Biochemist: The target is a DUF2007 domain-containing protein from Flavobacteriales: MDLNTKVSVFEGDKPQEVQLVKSKLEEAGIEAEIDNSYMTFLSTPTATNLKVKVDLKDEKKAFDIIDGYLNESNNN

The starting antibody Fv, numbered sequentially along each chain, is: VH: EVQLVQSGAEVKKPGASVKVSCKASGYLFGSRVIHWVRQAPGQGLEWIGGIHFDSGATIYRRKFQGRVTMTADTSTSTVYMELSSLRSEDTAVYYCARNQLARYDYWGQGTLVTVSS VL: DVQVTQSPSSLSASVGDRVTITCRSSQSPLSDDGGELLSWYLHKPGKAPQLLIYEAFRRASGVPDRFSGSGSGTDFTLTISSLQPEDFATYYCMQIGEDQLTFGQGTKVEIK

Structure prediction before any mutation:
Amino acid sequence: MDLNTKVSVFEGDKPQEVQLVKSKLEEAGIEAEIDNSYMTFLSTPTATNLKVKVDLKDEKKAFDIIDGYLNESNNN
Amino acid sequence: EVQLVQSGAEVKKPGASVKVSCKASGYLFGSRVIHWVRQAPGQGLEWIGGIHFDSGATIYRRKFQGRVTMTADTSTSTVYMELSSLRSEDTAVYYCARNQLARYDYWGQGTLVTVSS
Amino acid sequence: DVQVTQSPSSLSASVGDRVTITCRSSQSPLSDDGGELLSWYLHKPGKAPQLLIYEAFRRASGVPDRFSGSGSGTDFTLTISSLQPEDFATYYCMQIGEDQLTFGQGTKVEIK
């Protein structure tokens, strides 16, 4: 796979939560994009499934950051 | 971390209903969908349906349409799955499950439902 | 409805063997964003299922690298490069569709 291929590292149905994940990745110097998918499993009438995508070269670092953030959020 | 804790084992007669609970120990950051999956003795895994925790929107596997009802109580962080008109082939371990991009799966411990005369 | 068929239904193997399990779907699990929504699970009696592989080839958190997924279109493969004692279990593929999740019938991996 091309190291600049975009891969998903997070998925959510609340824009605020998806934006928080993107911000955490950008704080660490990872370029991140939010992708608006039109196909979702059990979406709400007013929401789409949102994904945070990064270059494949950043995938591992992105997961490490997201894992750390999710642990902090659940502990507060 | 979020844990899913299910209600205890049930023994039911044919024709009865069962209601299994699944309580989340914390906030469901990211995906807010809870799935229900069962396994009957000697059988494979079988998806029953899912519920979106906040909206209460549901989708049921066609096989269970009309016999299953899923509900959510946001004040107690609990979802419920009720299966009616029980038959012996409904004997199974029932699991609730949640995933985050499928990379993280959280499963309840399972609830054995036994349907016998 | 989506149909998902695994092969073989069971196999016997020894520690250290390479094990290959296949999964065929009646409909491609390709999503709009190019992800292939096919997962692999490990299941042992008395335990909840454990996710191994998602999106056809991506390993779940904490899953050893002896587990790998491959395939595309409607044909997918789980490979265990060197079977370990803890790997004797039943394996399921699972497809995420538009309005349903579909498990394959399972493949039991037994000690030879």
């Amino acid at each position: 796979m091309d190291l600049n291929t975009k891969v998903s590292v997070f998925e959510g149905d609340k824009p605020q939560e998806v934006q928080l994940v993107k911000s955490k990745l950008e704080e660490a110097g990872i370029e991140a994009e939010i992708d608006n998918s039109y196909m979702t499993f059990l979406s709400t009438p007013t929401a789409t499934n949102l994904k945070v995508k990064v270059d494949l070269k950043d995938e591992k670092k992105a997961f490490d950051i997201i894992d750390g953030y999710l642990n902090e959020s659940n502990n507060n | 971390e979020v844990q899913l804790v299910q209600s205890g084992a049930e023994v039911k007669k044919p024709g009865a209903s069962v209601k299994v609970s699944c309580k989340a120990s914390g906030y469901l950051f990211g995906s807010r969908v809870i799935h229900w999956v069962r396994q009957a003795p000697g059988q494979g895994l079988e998806w029953i349906g899912g519920i979106h925790f906040d909206s209460g929107a549901t989708i049921y596997r066609r096989k269970f349409q009309g016999r299953v009802t899923m509900t959510a109580d946001t004040s107690t962080s609990t979802v419920y799955m009720e299966l009616s008109s029980l038959r012996s082939e409904d004997t199974a371990v029932y699991y609730c499950a949640r995933n985050q991009l499928a990379r993280y799966d959280y499963w309840g411990q399972g609830t054995l439902v036994t349907v016998s005369s | 409805d989506v149909q998902v068929t695994q092969s073989p239904s069971s196999l016997s193997a020894s520690v250290g063997d390479r094990v290959t399990i296949t999964c065929r779907s009646s409909q491609s699990p390709l999503s709009d964003d190019g992800g292939e929504l096919l997962s692999w699970y490990l299941h042992k009696p008395g335990k909840a299922p454990q996710l191994l592989i998602y999106e056809a080839f991506r390993r779940a958190s904490g899953v050893p690298d002896r587990f790998s997924g491959s395939g595309s279109g409607t044909d997918f493969t789980l490979t265990i490069s060197s079977l370990q004692p803890e790997d004797f279990a039943t394996y399921y593929c699972m497809q995420i569709g538009e309005d349903q999740l579909t498990f394959g019938q399972g493949t039991k991996v037994e000690i030879k």

Where do they meet?

Structural biologist: The heavy chain covers target Ser8 to Lys14, helical residues including Glu17 and Leu70, and the loop bearing Phe41 and Leu42. The light chain reaches target Lys51, Lys53 and Glu59. All these structures are models, and the binding outcomes are predictions drawn from them, not measurements.

Biochemist: Call the best design so far the reference. How does heavy-chain F29L + R103Y compare?

Structural biologist: It is predicted to bind more weakly. In the reference, heavy-chain Phe29 nestles among target Phe10, Glu17, Val21, Tyr69 and Leu70, while heavy-chain Arg103 pairs with target Asp67. The variant cannot be placed reliably, and neither replacement can be blamed alone.

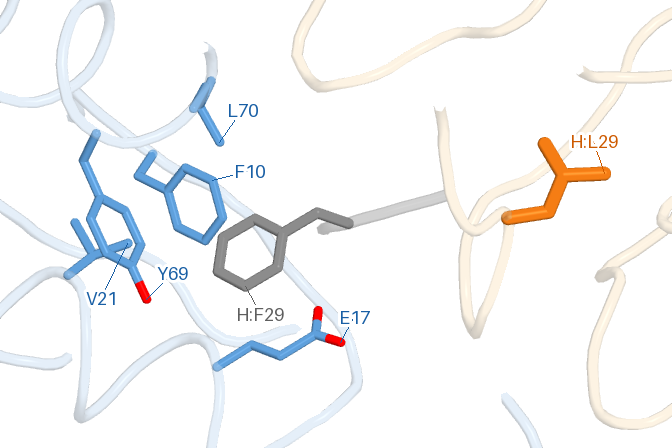
Heavy-chain F29L overlaid on the earlier pose, old side chain gray and new orange, with target Phe10, Glu17, Val21, Tyr69 and Leu70 in blue. The close-ups each come from a single predicted structure, whose polar contacts are dashed; the text goes by what most predictions agree on, which may be fewer bonds.

Biochemist: Is heavy-chain Q100H + light-chain E98P deleterious?

Structural biologist: No, it is predicted to be advantageous, and becomes the reference. Heavy-chain His100 loses glutamine's hydrogen bond to the target Glu11 backbone. Light-chain Pro98 meets target Met39 and forms a backbone hydrogen bond with target Leu42, where glutamate only grazed the loop. Either replacement could be responsible.

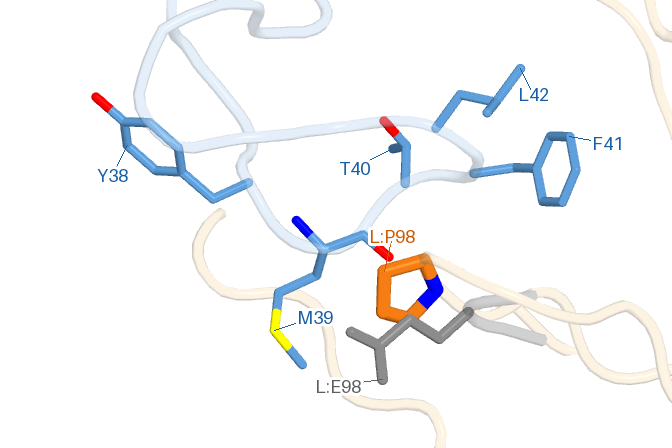
Light-chain E98P beside target Met39, Phe41 and Leu42.

Biochemist: Is heavy-chain R103E a stronger binder?

Structural biologist: No, far weaker in the prediction, with no dependable pose. Arginine lies against target Phe63 and forms a salt bridge with Asp67, a carboxylate that glutamate would probably repel.

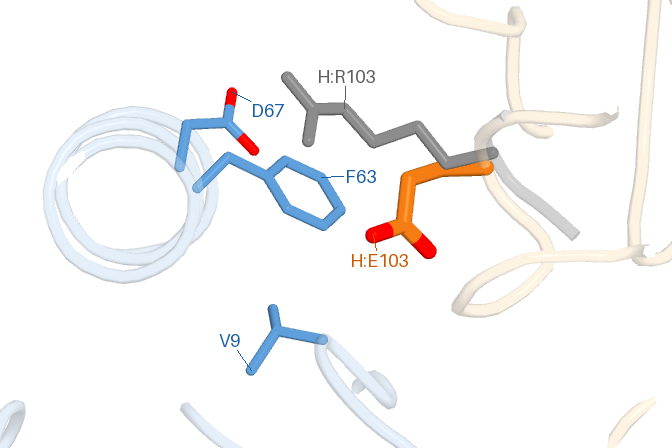
Heavy-chain R103E overlaid on the earlier pose, near target Phe63 and Asp67.

Biochemist: What happens to affinity with heavy-chain G30S?

Structural biologist: Predicted affinity falls. Glycine's backbone hydrogen bond to target Glu17 disappears, serine merely brushes target Lys14, and heavy-chain His52 loses target Asp13. This loop may need glycine's small size or flexibility.

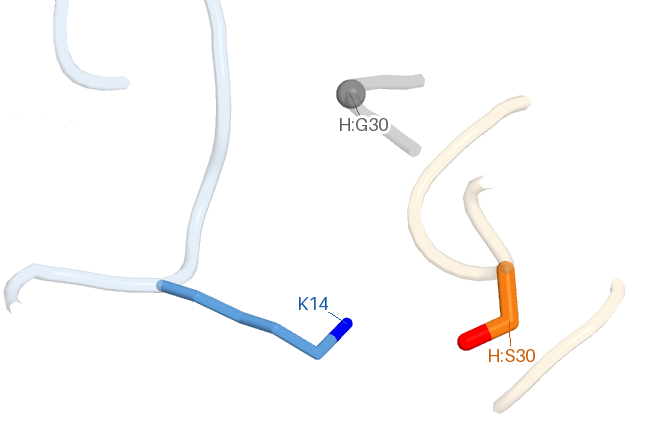
Heavy-chain G30S near target Lys14, with the old binder overlaid on the new pose.

Biochemist: Is binding diminished with light-chain G97M?

Structural biologist: No, computed binding is about the same, so the reference stays. Glycine skims target Met39 to Phe41, and methionine only grazes Phe41, apparently burying little extra surface.

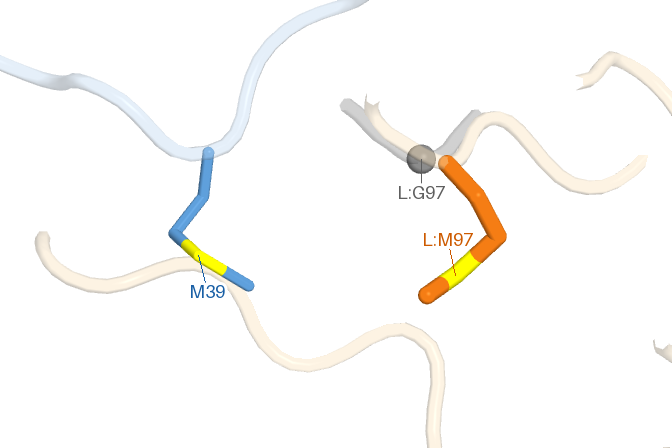
Light-chain G97M beside target Met39.

Biochemist: Heavy-chain N99L: good idea or bad?

Structural biologist: Good; predicted affinity rises, and this becomes the reference. Asparagine has no stable target contact, whereas leucine reaches from CDR-H3 to target Leu42 and Ser43. The pose shifts, with heavy-chain His35 hydrogen-bonding to target Leu42's backbone and heavy-chain Trp47 packing against that residue. A more hydrophobic seat for it plausibly explains the gain.

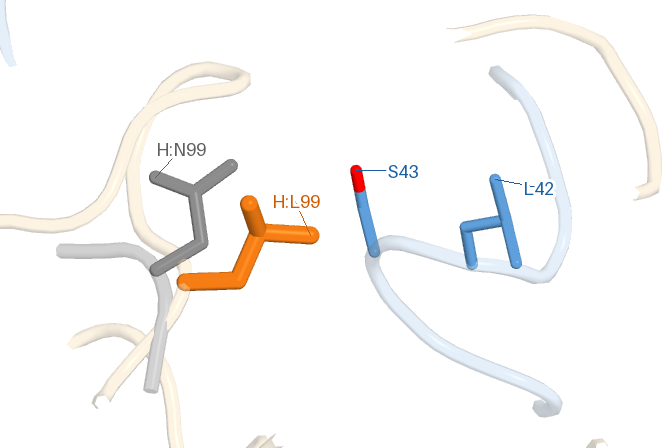
Heavy-chain N99L with target Leu42 and Ser43.

Biochemist: How does light-chain R58T + I96V compare with the reference?

Structural biologist: Modelled binding is weaker. Threonine gives up arginine's salt bridge to target Glu59, which also loses its hydrogen bond from light-chain Tyr54 and now lies near the like-charged light-chain Glu55. Valine, like isoleucine, scarcely reaches target Leu42. Charge looks the likelier cause, but the replacements aren't separated.

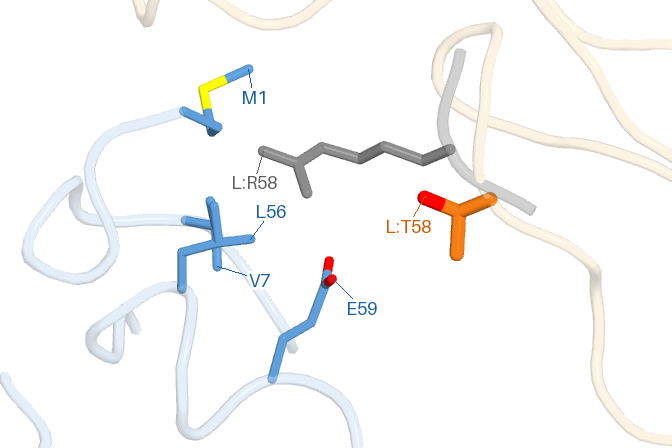
Light-chain R58T near target Val7 and Glu59.

Biochemist: Is light-chain P98E deleterious?

Structural biologist: No, it is predicted to help, and the restored glutamate carries forward. In the current pose, proline only skirts target Phe41 and Leu42, and glutamate is similarly peripheral. Heavy-chain Trp47 gains target Phe41, but other contacts go, including light-chain Asp33's salt bridge to target Lys51. The contacts don't clearly explain the gain.

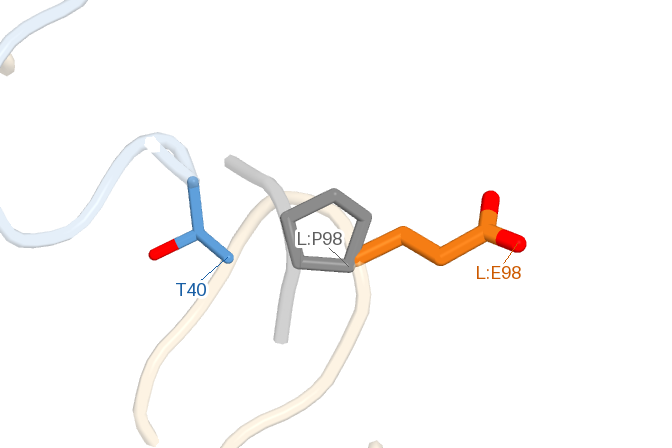
Light-chain P98E beside target Thr40.

Biochemist: Is heavy-chain F29Y + V33I a stronger binder?

Structural biologist: No, it is expected to be much weaker. Tyrosine hydrogen-bonds to target Ser73 but loses phenylalanine's packing with target Phe10 and Tyr69. Isoleucine meets target Leu42 where valine met Ser43. The pose shifts, and heavy-chain Leu99 loses target Leu42. Either the added hydroxyl or the bulkier isoleucine could upset the fit.

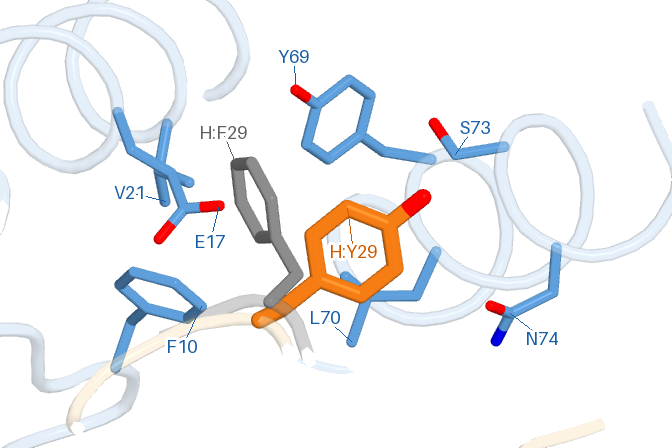
Heavy-chain F29Y among target Phe10, Glu17, Tyr69, Leu70 and Ser73.

Biochemist: What happens to affinity with heavy-chain Y27H + H100R?

Structural biologist: Computed affinity falls sharply. Heavy-chain His27 keeps a hydrogen bond to target Glu17 but lacks tyrosine's packing. In the reference, heavy-chain His100 now rests on target Phe10 and Glu11 and hydrogen-bonds to the latter's backbone; arginine retains only the Phe10 contact. Both losses may matter.

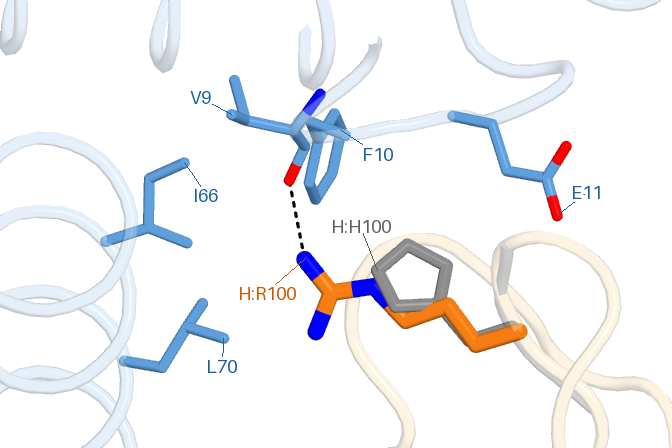
Heavy-chain H100R near target Phe10, Glu11 and Leu70.

Biochemist: Is binding diminished with light-chain D33W?

Structural biologist: Yes, in the prediction. Aspartate forms a salt bridge with target Lys53, while tryptophan finds no lasting partner. That bridge seems to outweigh the cost of sitting near target Asp35.

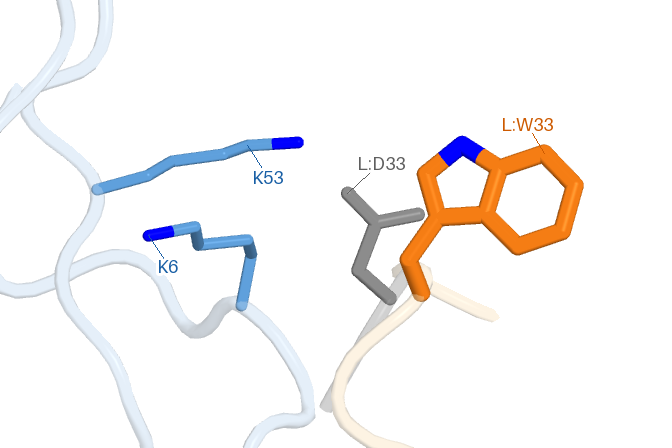
Light-chain D33W with target Lys6 and Lys53.

Biochemist: Heavy-chain D54W: good idea or bad?

Structural biologist: Bad; predicted binding drops. The CDR-H2 salt bridge to target Lys14 becomes ring packing against that lysine. Heavy-chain Arg32 gains a bridge to target Asp13, but the new contacts apparently don't repay the lost charge pair.

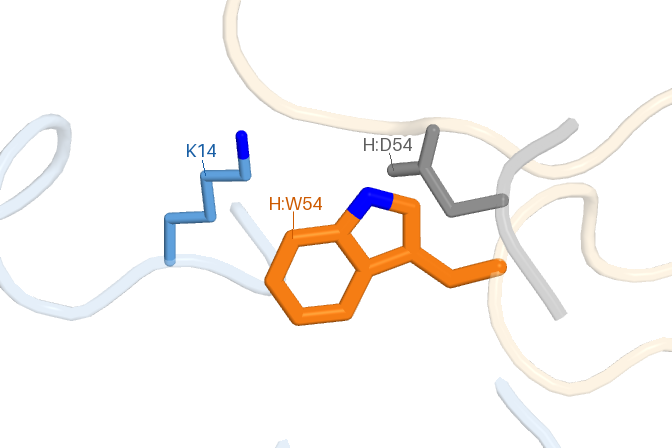
Heavy-chain D54W beside target Lys14.

Biochemist: How does light-chain I96H compare with the reference?

Structural biologist: It is predicted to bind far more weakly. Isoleucine now lies against target Leu42, as does histidine, but a polar ring probably suits that leucine poorly. Light-chain Asp32 also loses its bridge to target Lys51, and light-chain Tyr54 its hydrogen bond to target Glu59.

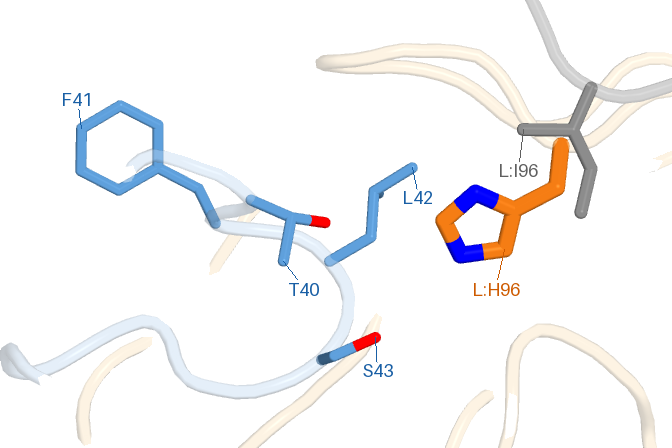
Light-chain I96H near target Phe41, Leu42 and Ser43.

Biochemist: Is heavy-chain H100Y + light-chain I96V deleterious?

Structural biologist: Yes, as modelled. Tyrosine keeps histidine's packing with target Phe10 and Glu11 but drops the backbone hydrogen bond, and the shorter valine hardly reaches target Leu42. Either could account for the decline.

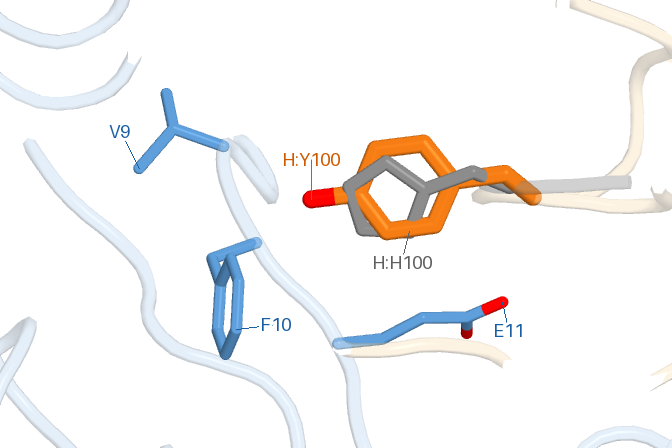
Heavy-chain H100Y with target Val9, Phe10 and Glu11.

Biochemist: Is heavy-chain S55G a stronger binder?

Structural biologist: No, it is predicted to be far weaker. Neither residue consistently touches the target, so direct contacts don't explain this. Heavy-chain Trp47 loses target Phe41; perhaps glycine loosens CDR-H2.

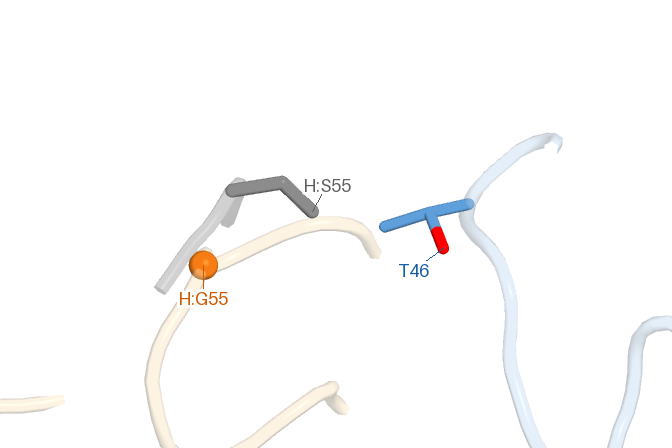
Heavy-chain S55G with target Thr46.

Biochemist: What happens to affinity with heavy-chain H35A?

Structural biologist: Predicted affinity falls steeply. Alanine cannot supply histidine's hydrogen bond to the target Leu42 backbone, and light-chain Ile96 loses that leucine too. Histidine likely helps position the target loop.

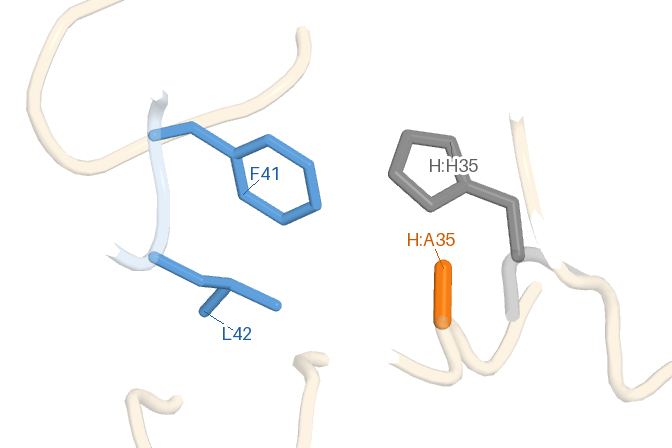
Heavy-chain H35A near target Phe41 and Leu42.

Biochemist: Which design comes out best overall?

Structural biologist: The one with heavy-chain N99L + Q100H, and light-chain Glu98 restored. It is predicted to bind far better than the start, with moderate confidence in the interface: VH: EVQLVQSGAEVKKPGASVKVSCKASGYLFGSRVIHWVRQAPGQGLEWIGGIHFDSGATIYRRKFQGRVTMTADTSTSTVYMELSSLRSEDTAVYYCARLHLARYDYWGQGTLVTVSS VL: DVQVTQSPSSLSASVGDRVTITCRSSQSPLSDDGGELLSWYLHKPGKAPQLLIYEAFRRASGVPDRFSGSGSGTDFTLTISSLQPEDFATYYCMQIGEDQLTFGQGTKVEIK

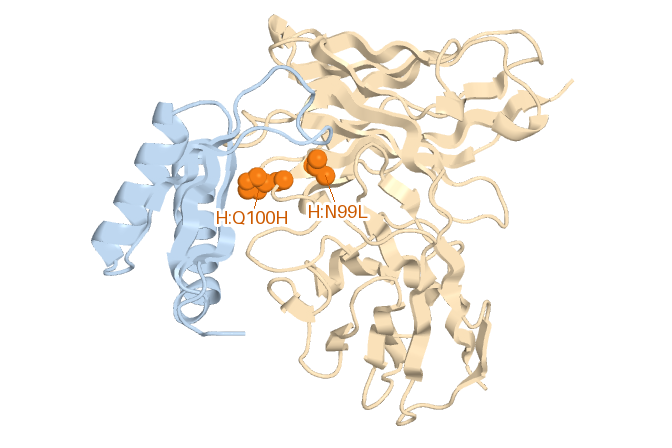
The final complex, target pale blue and binder pale orange, with side chains that differ from the start as orange spheres.

Biochemist: So what does this target want from a binder?

Structural biologist: The predictions favor aliphatic side chains around target Leu42, from heavy-chain Leu99 and light-chain Ile96, with heavy-chain His35 holding its backbone. Around target Phe10, Glu11 and Glu17, they favor heavy-chain Gly30 and the rings of heavy-chain Tyr27, Phe29 and His100, though the evidence for those rings comes from paired replacements. They also favor complementary charges: heavy-chain Asp54 for target Lys14, light-chain Asp33 for target Lys53, and probably light-chain Arg58 for target Glu59.

They argue against trading those aspartates for tryptophan, reversing the charge of heavy-chain Arg103, putting a polar ring at light-chain position 96, or trimming heavy-chain His35 or Ser55.